The target is a heavy metal transport/detoxification protein from Thermotogae, or possibly one domain of it. The site is an acidic surface built from two helices and nearby loops, where Glu23, Glu25, Glu50 and Glu54 surround the nonpolar Ile24, Val51 and Val55.

Target sequence: MKVFIDGMTCNHCKIRVEKALAEIEGIKRAVVNLEGGFAVVETEKDIPVEVLKEVIENTGYTFVRIEN

Starting nanobody: QVQLVESGGGSVQAGGSLRLSCVASGDVDSIKNMGWFRQAPGKEREGVAALNTRDGTTYYADSVKGRFTVSLDNAKNTVYLQMNSLKPEDTALYYCAAARIFSRYFLLGNLKLYWGQGTQVTVSA

The two are predicted to dock like this:
Amino acid sequence: MKVFIDGMTCNHCKIRVEKALAEIEGIKRAVVNLEGGFAVVETEKDIPVEVLKEVIENTGYTFVRIEN
Amino acid sequence: QVQLVESGGGSVQAGGSLRLSCVASGDVDSIKNMGWFRQAPGKEREGVAALNTRDGTTYYADSVKGRFTVSLDNAKNTVYLQMNSLKPEDTALYYCAAARIFSRYFLLGNLKLYWGQGTQVTVSA
């Protein structure tokens, strides 16, 4: 799935978001595309949207939406 | 890495009190949530109480609200669970748990957690 995130402007932003997403149970892999403003997230189970939103926003960026 | 060691479990009669302790060691600065889960025989592990280590905000399962209090001593890297008005239903193996990110959903088990080995609490009628 793709998770759209606003406000990521540098490589440190990418690393911060990837590390935070890696702390969610059931996420196998998360890779940020800075140019596209999204993370590609591979999951082993359904992740509640409210958990994704909270974790991303605690990094200092804005959760926008999910695309499957 | 983070290590968690629980203590303070034991046997008590209904209406009694116990205080559990959990000492964190290793990379303790990385810990953003700490709390307690429990597992009764034949049941799934469930969240009991937790706190945010930065601002001290606490969270409780409905079944323990008003009876249990979670607290943190930052100087000792120790989280406590004060358990009052204990019931036979509180009988379980109690686990300390920690997460490297903040979440108000910590007790739902949606985060990758560090776990202690558990301390037994037995409440007799």

Residues are numbered sequentially along each chain, not by an antibody scheme. The nanobody meets the target through its CDR3 loop, and every mutation is in the nanobody. All structures and outcomes here are computed rather than measured. Each variant is compared with the working design, the best so far, and its mutations carry forward only where stated.

## Variant 1: positions 100 and 101

The first variant changes arginine 100 to asparagine and isoleucine 101 to tyrosine. Arg100 forms a salt bridge with the target's Glu23, while Ile101 rests against Glu23 and Val55. The pair is predicted to perform far worse than the working design. No reliable pose emerges, and either the lost charge or the added bulk could be responsible.

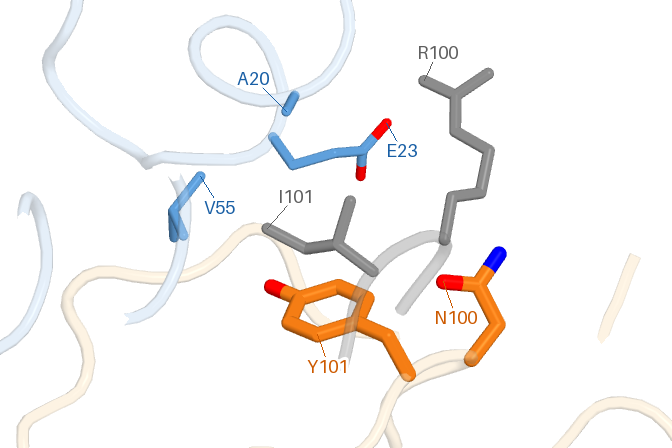
Arginine 100 to asparagine and isoleucine 101 to tyrosine, with old side chains in gray, new ones in orange and the target's Ala20, Glu23 and Val55 in blue. Here and below, any dashes link polar atoms that lie close in one sampled model; a bond that most other predictions lack is treated as absent in the text.

## Variant 2: positions 100 and 111

Arginine 100 to asparagine now comes with leucine 111 to arginine. Besides giving up the bridge to Glu23, this replaces a leucine that only grazes the target's Glu23, Ile24 and Glu25. The combination probably impairs binding severely. The model cannot place the nanobody with confidence, even with a new positive charge at 111.

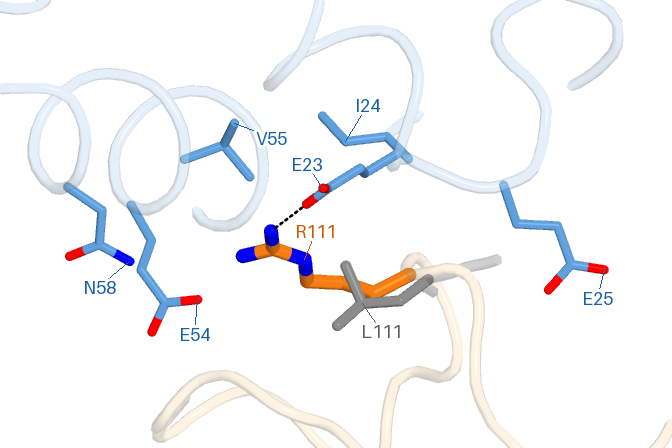
Leucine 111 to arginine, with the target's Glu23, Ile24, Glu25 and Glu54.

## Variant 3: positions 104 and 111

Arginine 104 to glycine is paired with leucine 111 to tyrosine. Arg104 holds the target's Glu54 by a salt bridge and a backbone hydrogen bond; Leu111 makes only glancing contact. Predicted binding is greatly impaired, with no dependable pose. Glycine may loosen the loop, or tyrosine may crowd it.

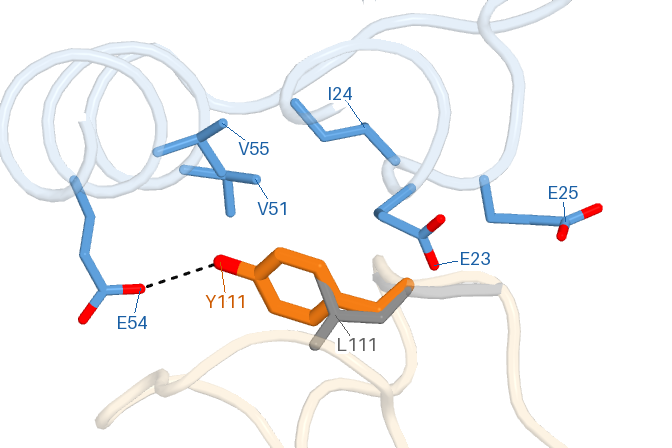
Leucine 111 to tyrosine, with the target's Ile24, Val51, Glu54 and Val55.

## Variant 4: position 112

Lysine 112 to isoleucine replaces a residue that lies along the target from Ala22 to Glu25. It hydrogen bonds to the backbone of Ala22 and Ile27, and its own backbone pairs with that of Glu23. Modelled with the target, this variant looks a far weaker binder and finds no convincing pose. Isoleucine lacks lysine's reach and its amino group, a natural partner for backbone oxygens.

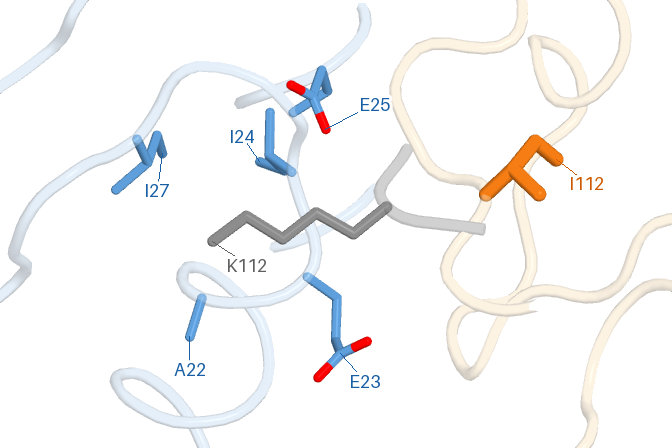
Lysine 112 to isoleucine, laid onto the earlier design's pose beside the target's Ala22, Glu23 and Ile27.

## Variant 5: position 110

Next is asparagine 110 to arginine. Asn110 makes a backbone-to-backbone hydrogen bond with the target's Glu25 and touches Val51. The arginine form is predicted to outperform the working design, and it takes over that role. It keeps both contacts and also reaches Pro48. The extra packing likely helps, and positive charge may suit the acidic surroundings, although no salt bridge appears.

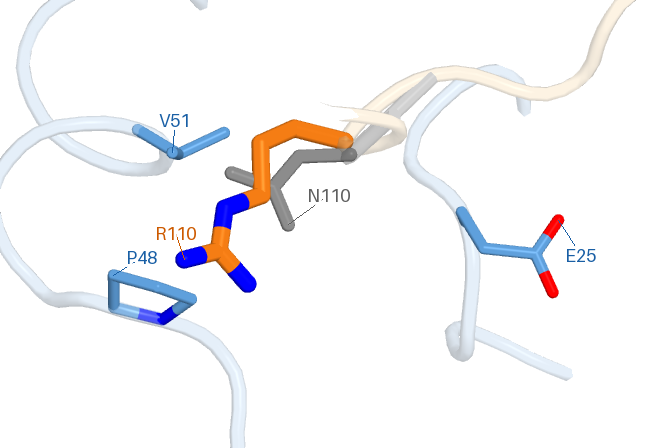
Asparagine 110 to arginine, with the target's Glu25, Pro48 and Val51.

## Variant 6: positions 103 and 110

Serine 103 to valine is combined with arginine 110 to glutamine. Ser103 hydrogen bonds to the target's Glu54, and Arg110 spans Glu25, Pro48 and Val51. These mutations probably impair binding. Valine can only lean on Glu54, glutamine misses Pro48, and the nanobody's Tyr105 loses its packing. New contacts from its Arg104, Leu107 and Leu111 apparently fail to compensate.

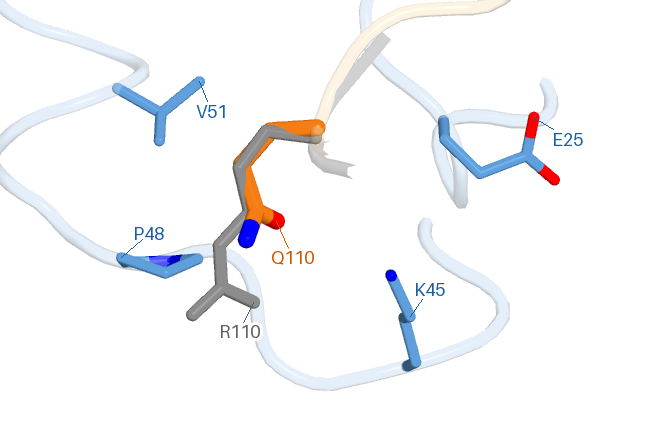
Arginine 110 to glutamine, with the target's Glu25, Pro48 and Val51.

## Variant 7: positions 110 and 111

Arginine 110 to alanine shortens the side chain that reaches the target's Pro48, while leucine 111 to tyrosine enlarges its lightly engaged neighbour. Binding is expected to be badly impaired. Tyr111 packs against Glu23, Ile24, Val51 and Val55 and hydrogen bonds to Glu54, but the Pro48 contact goes and the nanobody's Ile101 leaves Val55. The ring may be competing with Ile101 for space.

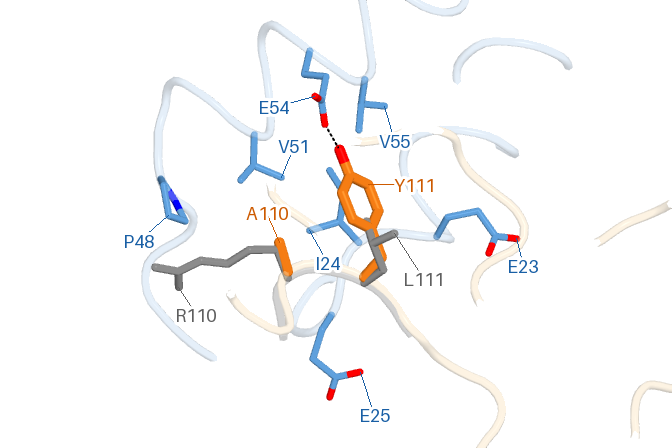
Arginine 110 to alanine and leucine 111 to tyrosine, with the target's Ile24, Pro48, Val51, Glu54 and Val55.

## Variant 8: positions 101 and 103

Isoleucine 101 to arginine and serine 103 to arginine replace the residues that cover the target's Val55 and bond to Glu54, respectively. In the model, this is seemingly a much weaker binder. Both arginines form salt bridges with Glu23, but Arg101 sits near the target's like-charged Lys19. The pose shifts, and the backbone hydrogen bonds to Glu54 and Asn58 disappear. Even on an acidic surface, charge seems to need careful placement.

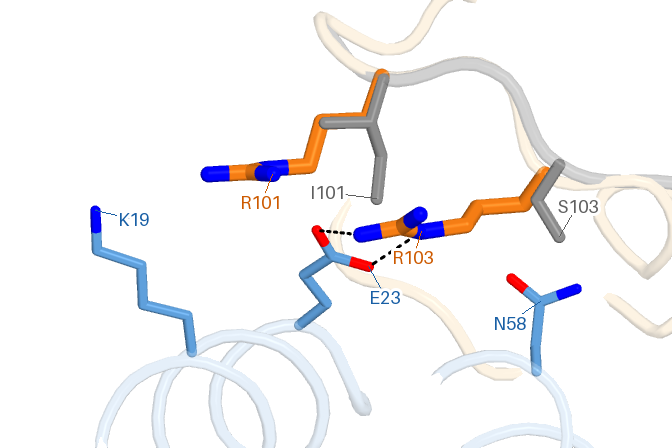
Isoleucine 101 to arginine and serine 103 to arginine, with the old binder laid onto the new pose beside the target's Lys19, Glu23 and Asn58.

## Variant 9: positions 103 and 104

Serine 103 to proline and arginine 104 to tyrosine alter neighbours that both bond to the target's Glu54. This form is computed to perform far worse than the working design, with no trustworthy pose. Proline lacks serine's hydroxyl and restricts the backbone, which could disturb the loop, though tyrosine may also contribute.

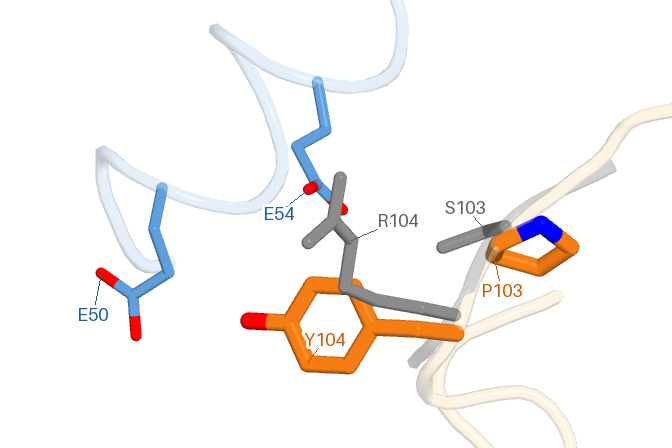
Serine 103 to proline and arginine 104 to tyrosine, with the target's Glu50 and Glu54.

## Variant 10: position 101

Isoleucine 101 to glutamine makes the residue lying against the target's Glu23 and Val55 polar. The mutation probably weakens binding. Glutamine touches the same residues, so the likely difference is chemical: an amide is a poorer partner for valine than a hydrocarbon is.

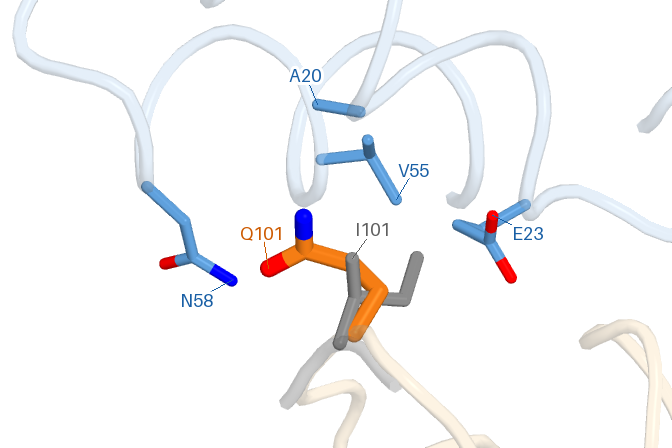
Isoleucine 101 to glutamine, with the target's Ala20, Glu23 and Val55.

## Variant 11: positions 100 and 111

Arginine 100 to histidine comes with leucine 111 to isoleucine. In the current working design, Arg100 packs against the target's Glu23 without a salt bridge, and Leu111 skims Glu23, Ile24 and Glu25. Predicted binding is essentially preserved, and the working design stays. The new residues make the same contacts, suggesting that arginine is not essential at 100 and that 111 accepts a close relative of leucine.

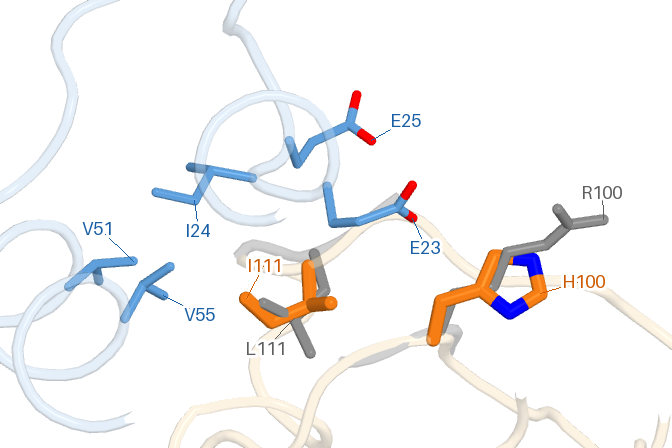
Arginine 100 to histidine and leucine 111 to isoleucine, with the target's Glu23, Ile24 and Glu25.

## Variant 12: position 111

Leucine 111 to asparagine swaps that light contact with the target for a polar group of similar size. The modelled variant appears a far weaker binder and has no reliable pose. Leucine's sparse contacts do not explain so large an effect; its nonpolar side chain may help hold CDR3 in shape.

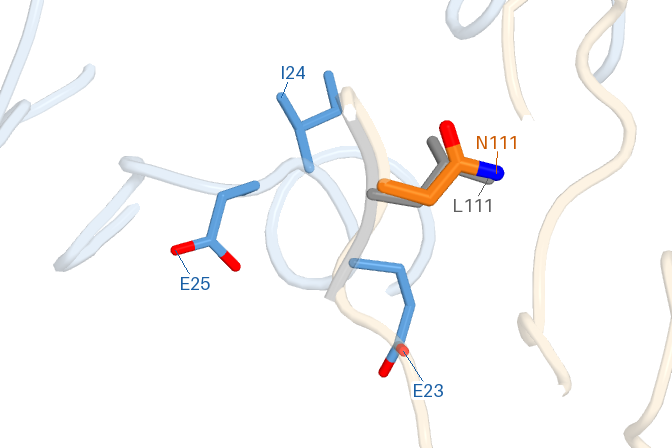
Leucine 111 to asparagine, with the target's Glu23, Ile24 and Glu25.

## Variant 13: positions 33 and 57

Asparagine 33 to glutamine in CDR1 is paired with threonine 57 to arginine in CDR2. Neither original residue touches the target consistently. The pair is predicted to perform better, and both mutations join Arg110 in the working design. The new residues make no steady contact either, so the interface does not explain the gain, and neither can be credited alone.

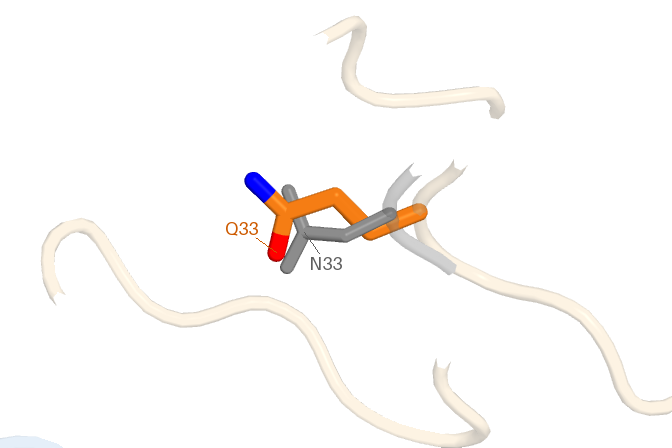
Asparagine 33 to glutamine, with no target residue close enough to be drawn.

## Variant 14: position 101

Isoleucine 101 to valine trims a carbon from the side chain touching the target's Glu23 and Val55. This probably impairs binding greatly. Valine contacts Ala20 and Glu23 but no longer Val55, suggesting that this position needs length as well as nonpolar character.

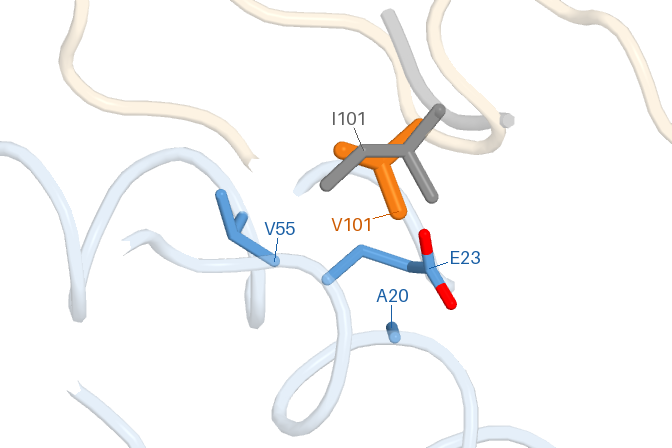
Isoleucine 101 to valine, with the target's Ala20, Glu23 and Val55.

## Variant 15: position 112

Lysine 112 to tyrosine replaces the residue bonded to the backbone of the target's Ala22, Glu23 and Ile27. Computed binding is severely impaired, and the pose becomes uncertain. Tyrosine can donate a hydrogen bond, but like isoleucine it offers no flexible, positively charged tip, which this spot seems to need.

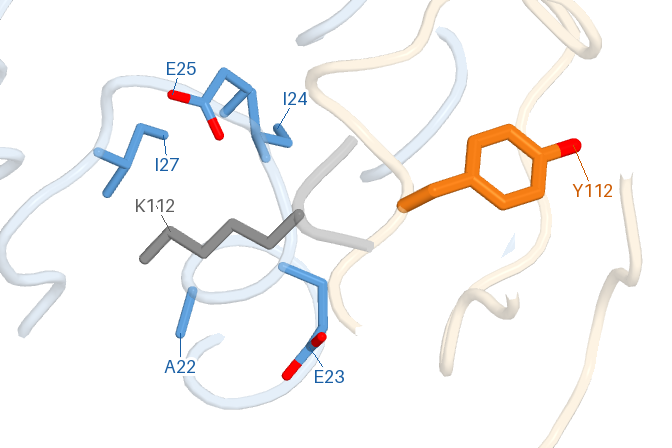
Lysine 112 to tyrosine, laid onto the earlier design's pose beside the target's Ala22, Glu23 and Ile27.

## Variant 16: position 111

Leucine 111 to phenylalanine enlarges the side chain brushing the target's Glu23, Ile24 and Glu25. In the modelled complex, it is seemingly a much weaker binder. The ring packs against Ile24, Val51 and Val55, but the nanobody's Phe102 loses its backbone hydrogen bond to Asn58. As with tyrosine, bulk here may unseat another part of the loop.

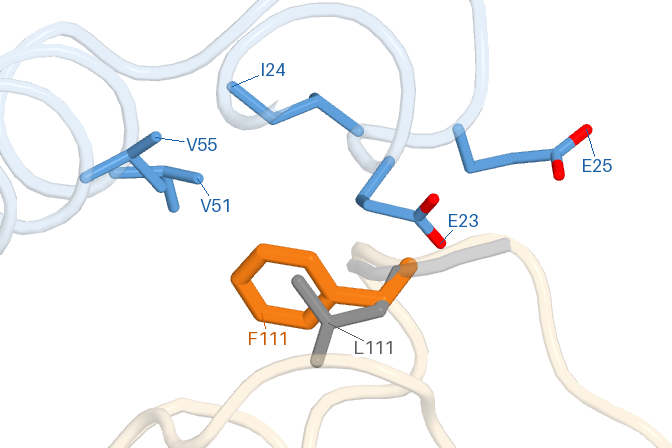
Leucine 111 to phenylalanine, with the target's Ile24, Val51 and Val55.

## Variant 17: positions 104 and 105

Arginine 104 to threonine accompanies tyrosine 105 to glycine. Arg104 now holds the target's Glu54 only through a backbone hydrogen bond, while Tyr105 covers Glu50, Val51 and Glu54. This form is predicted to fare far worse than the working design. Thr104 hydrogen bonds to Glu54, but the nanobody's Ser103 stops doing so, and Gly105 makes no steady contact. Losing the ring is a plausible cause, though this variant does not isolate it.

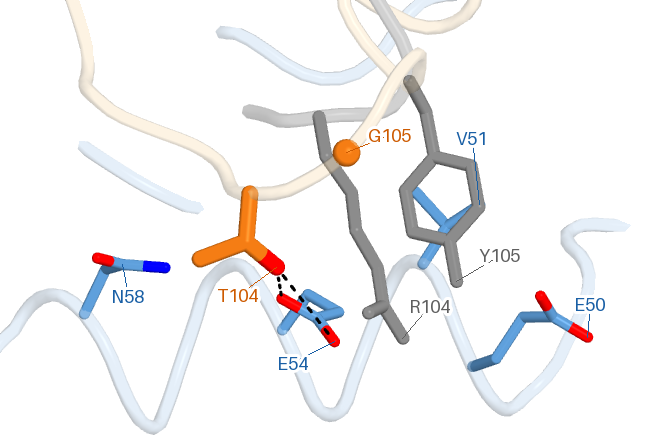
Arginine 104 to threonine and tyrosine 105 to glycine, with the target's Glu50, Val51 and Glu54.

## Variant 18: position 102

Phenylalanine 102 to leucine changes a residue whose backbone hydrogen bonds to the target's Asn58. The mutation probably weakens binding sharply. That bond survives, so the contacts leave the drop unexplained. Perhaps the ring supports the loop's conformation.

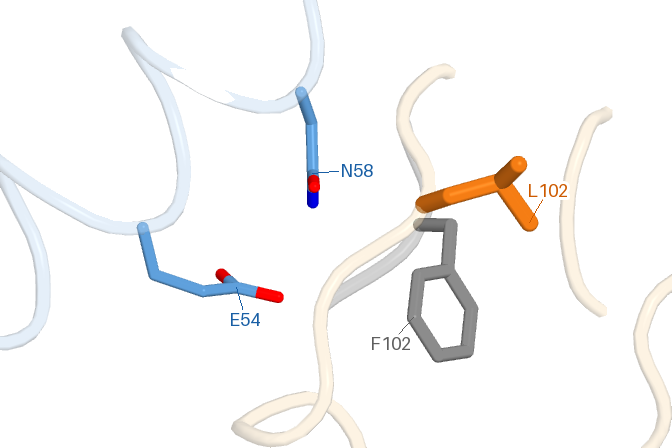
Phenylalanine 102 to leucine, with the target's Glu54 and Asn58.

## Variant 19: positions 104 and 113

Arginine 104 to threonine is paired with leucine 113 to threonine. Arg104 makes its backbone bond to the target's Glu54, and Leu113 has no steady contact. Predicted binding is improved, and both mutations are kept. Thr104 retains the backbone bond, adds a side-chain hydrogen bond and packs against Glu54, while the nanobody's Ile101 also reaches Ala20. A short hydroxyl side chain plausibly suits Glu54, but Thr113, though still without steady contact, may share the credit. The result also points to Gly105 as the main problem in variant 17.

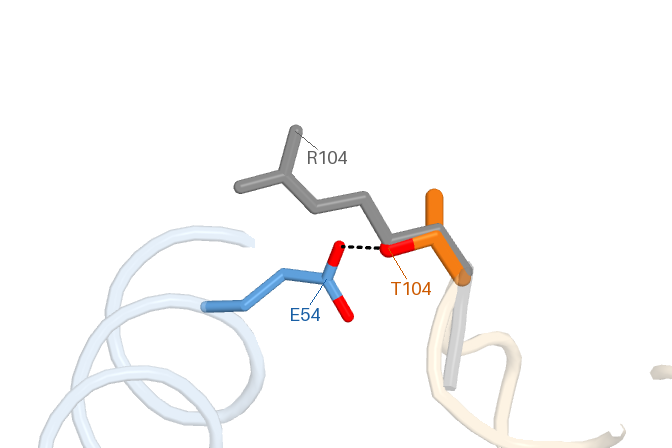
Arginine 104 to threonine, with the target's Glu54.

## What this target wants

Variant 19 is the best design overall, predicted to bind far better than the starting nanobody and with a confidently modelled interface. It carries Gln33, Arg57, Thr104, Arg110 and Thr113.

Final sequence: QVQLVESGGGSVQAGGSLRLSCVASGDVDSIKQMGWFRQAPGKEREGVAALNTRDGRTYYADSVKGRFTVSLDNAKNTVYLQMNSLKPEDTALYYCAAARIFSTYFLLGRLKTYWGQGTQVTVSA

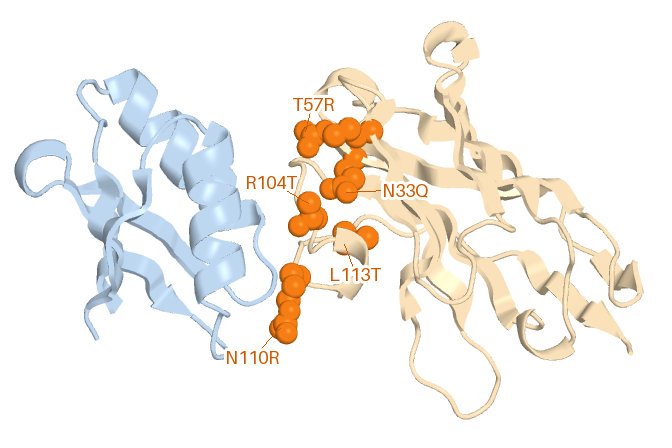
The final complex, with the target in pale blue, the nanobody in pale orange and the side chains that differ from the start as orange spheres.

The predictions favor a CDR3 anchored at both sides of the site. On one side, Lys112 bonds to the target's backbone at Ala22, Glu23 and Ile27, while Arg110 pairs with Glu25 and stretches to Pro48. On the other, small hydroxyl side chains at 103 and 104 hold Glu54, and Tyr105 lies across Glu50, Val51 and Glu54. Between them, position 101 does best with isoleucine, nonpolar and long enough to reach Val55. The models also favor phenylalanine at 102 and leucine or isoleucine at 111, and they tolerate arginine or histidine at 100.

They disfavor replacing Lys112, shortening or adding polarity at 101, stripping the ring from 102 or 105, and putting polar or aromatic residues at 111. Extra contacts or salt bridges bring no predicted benefit here when they come at the cost of the loop's existing backbone hydrogen bonds.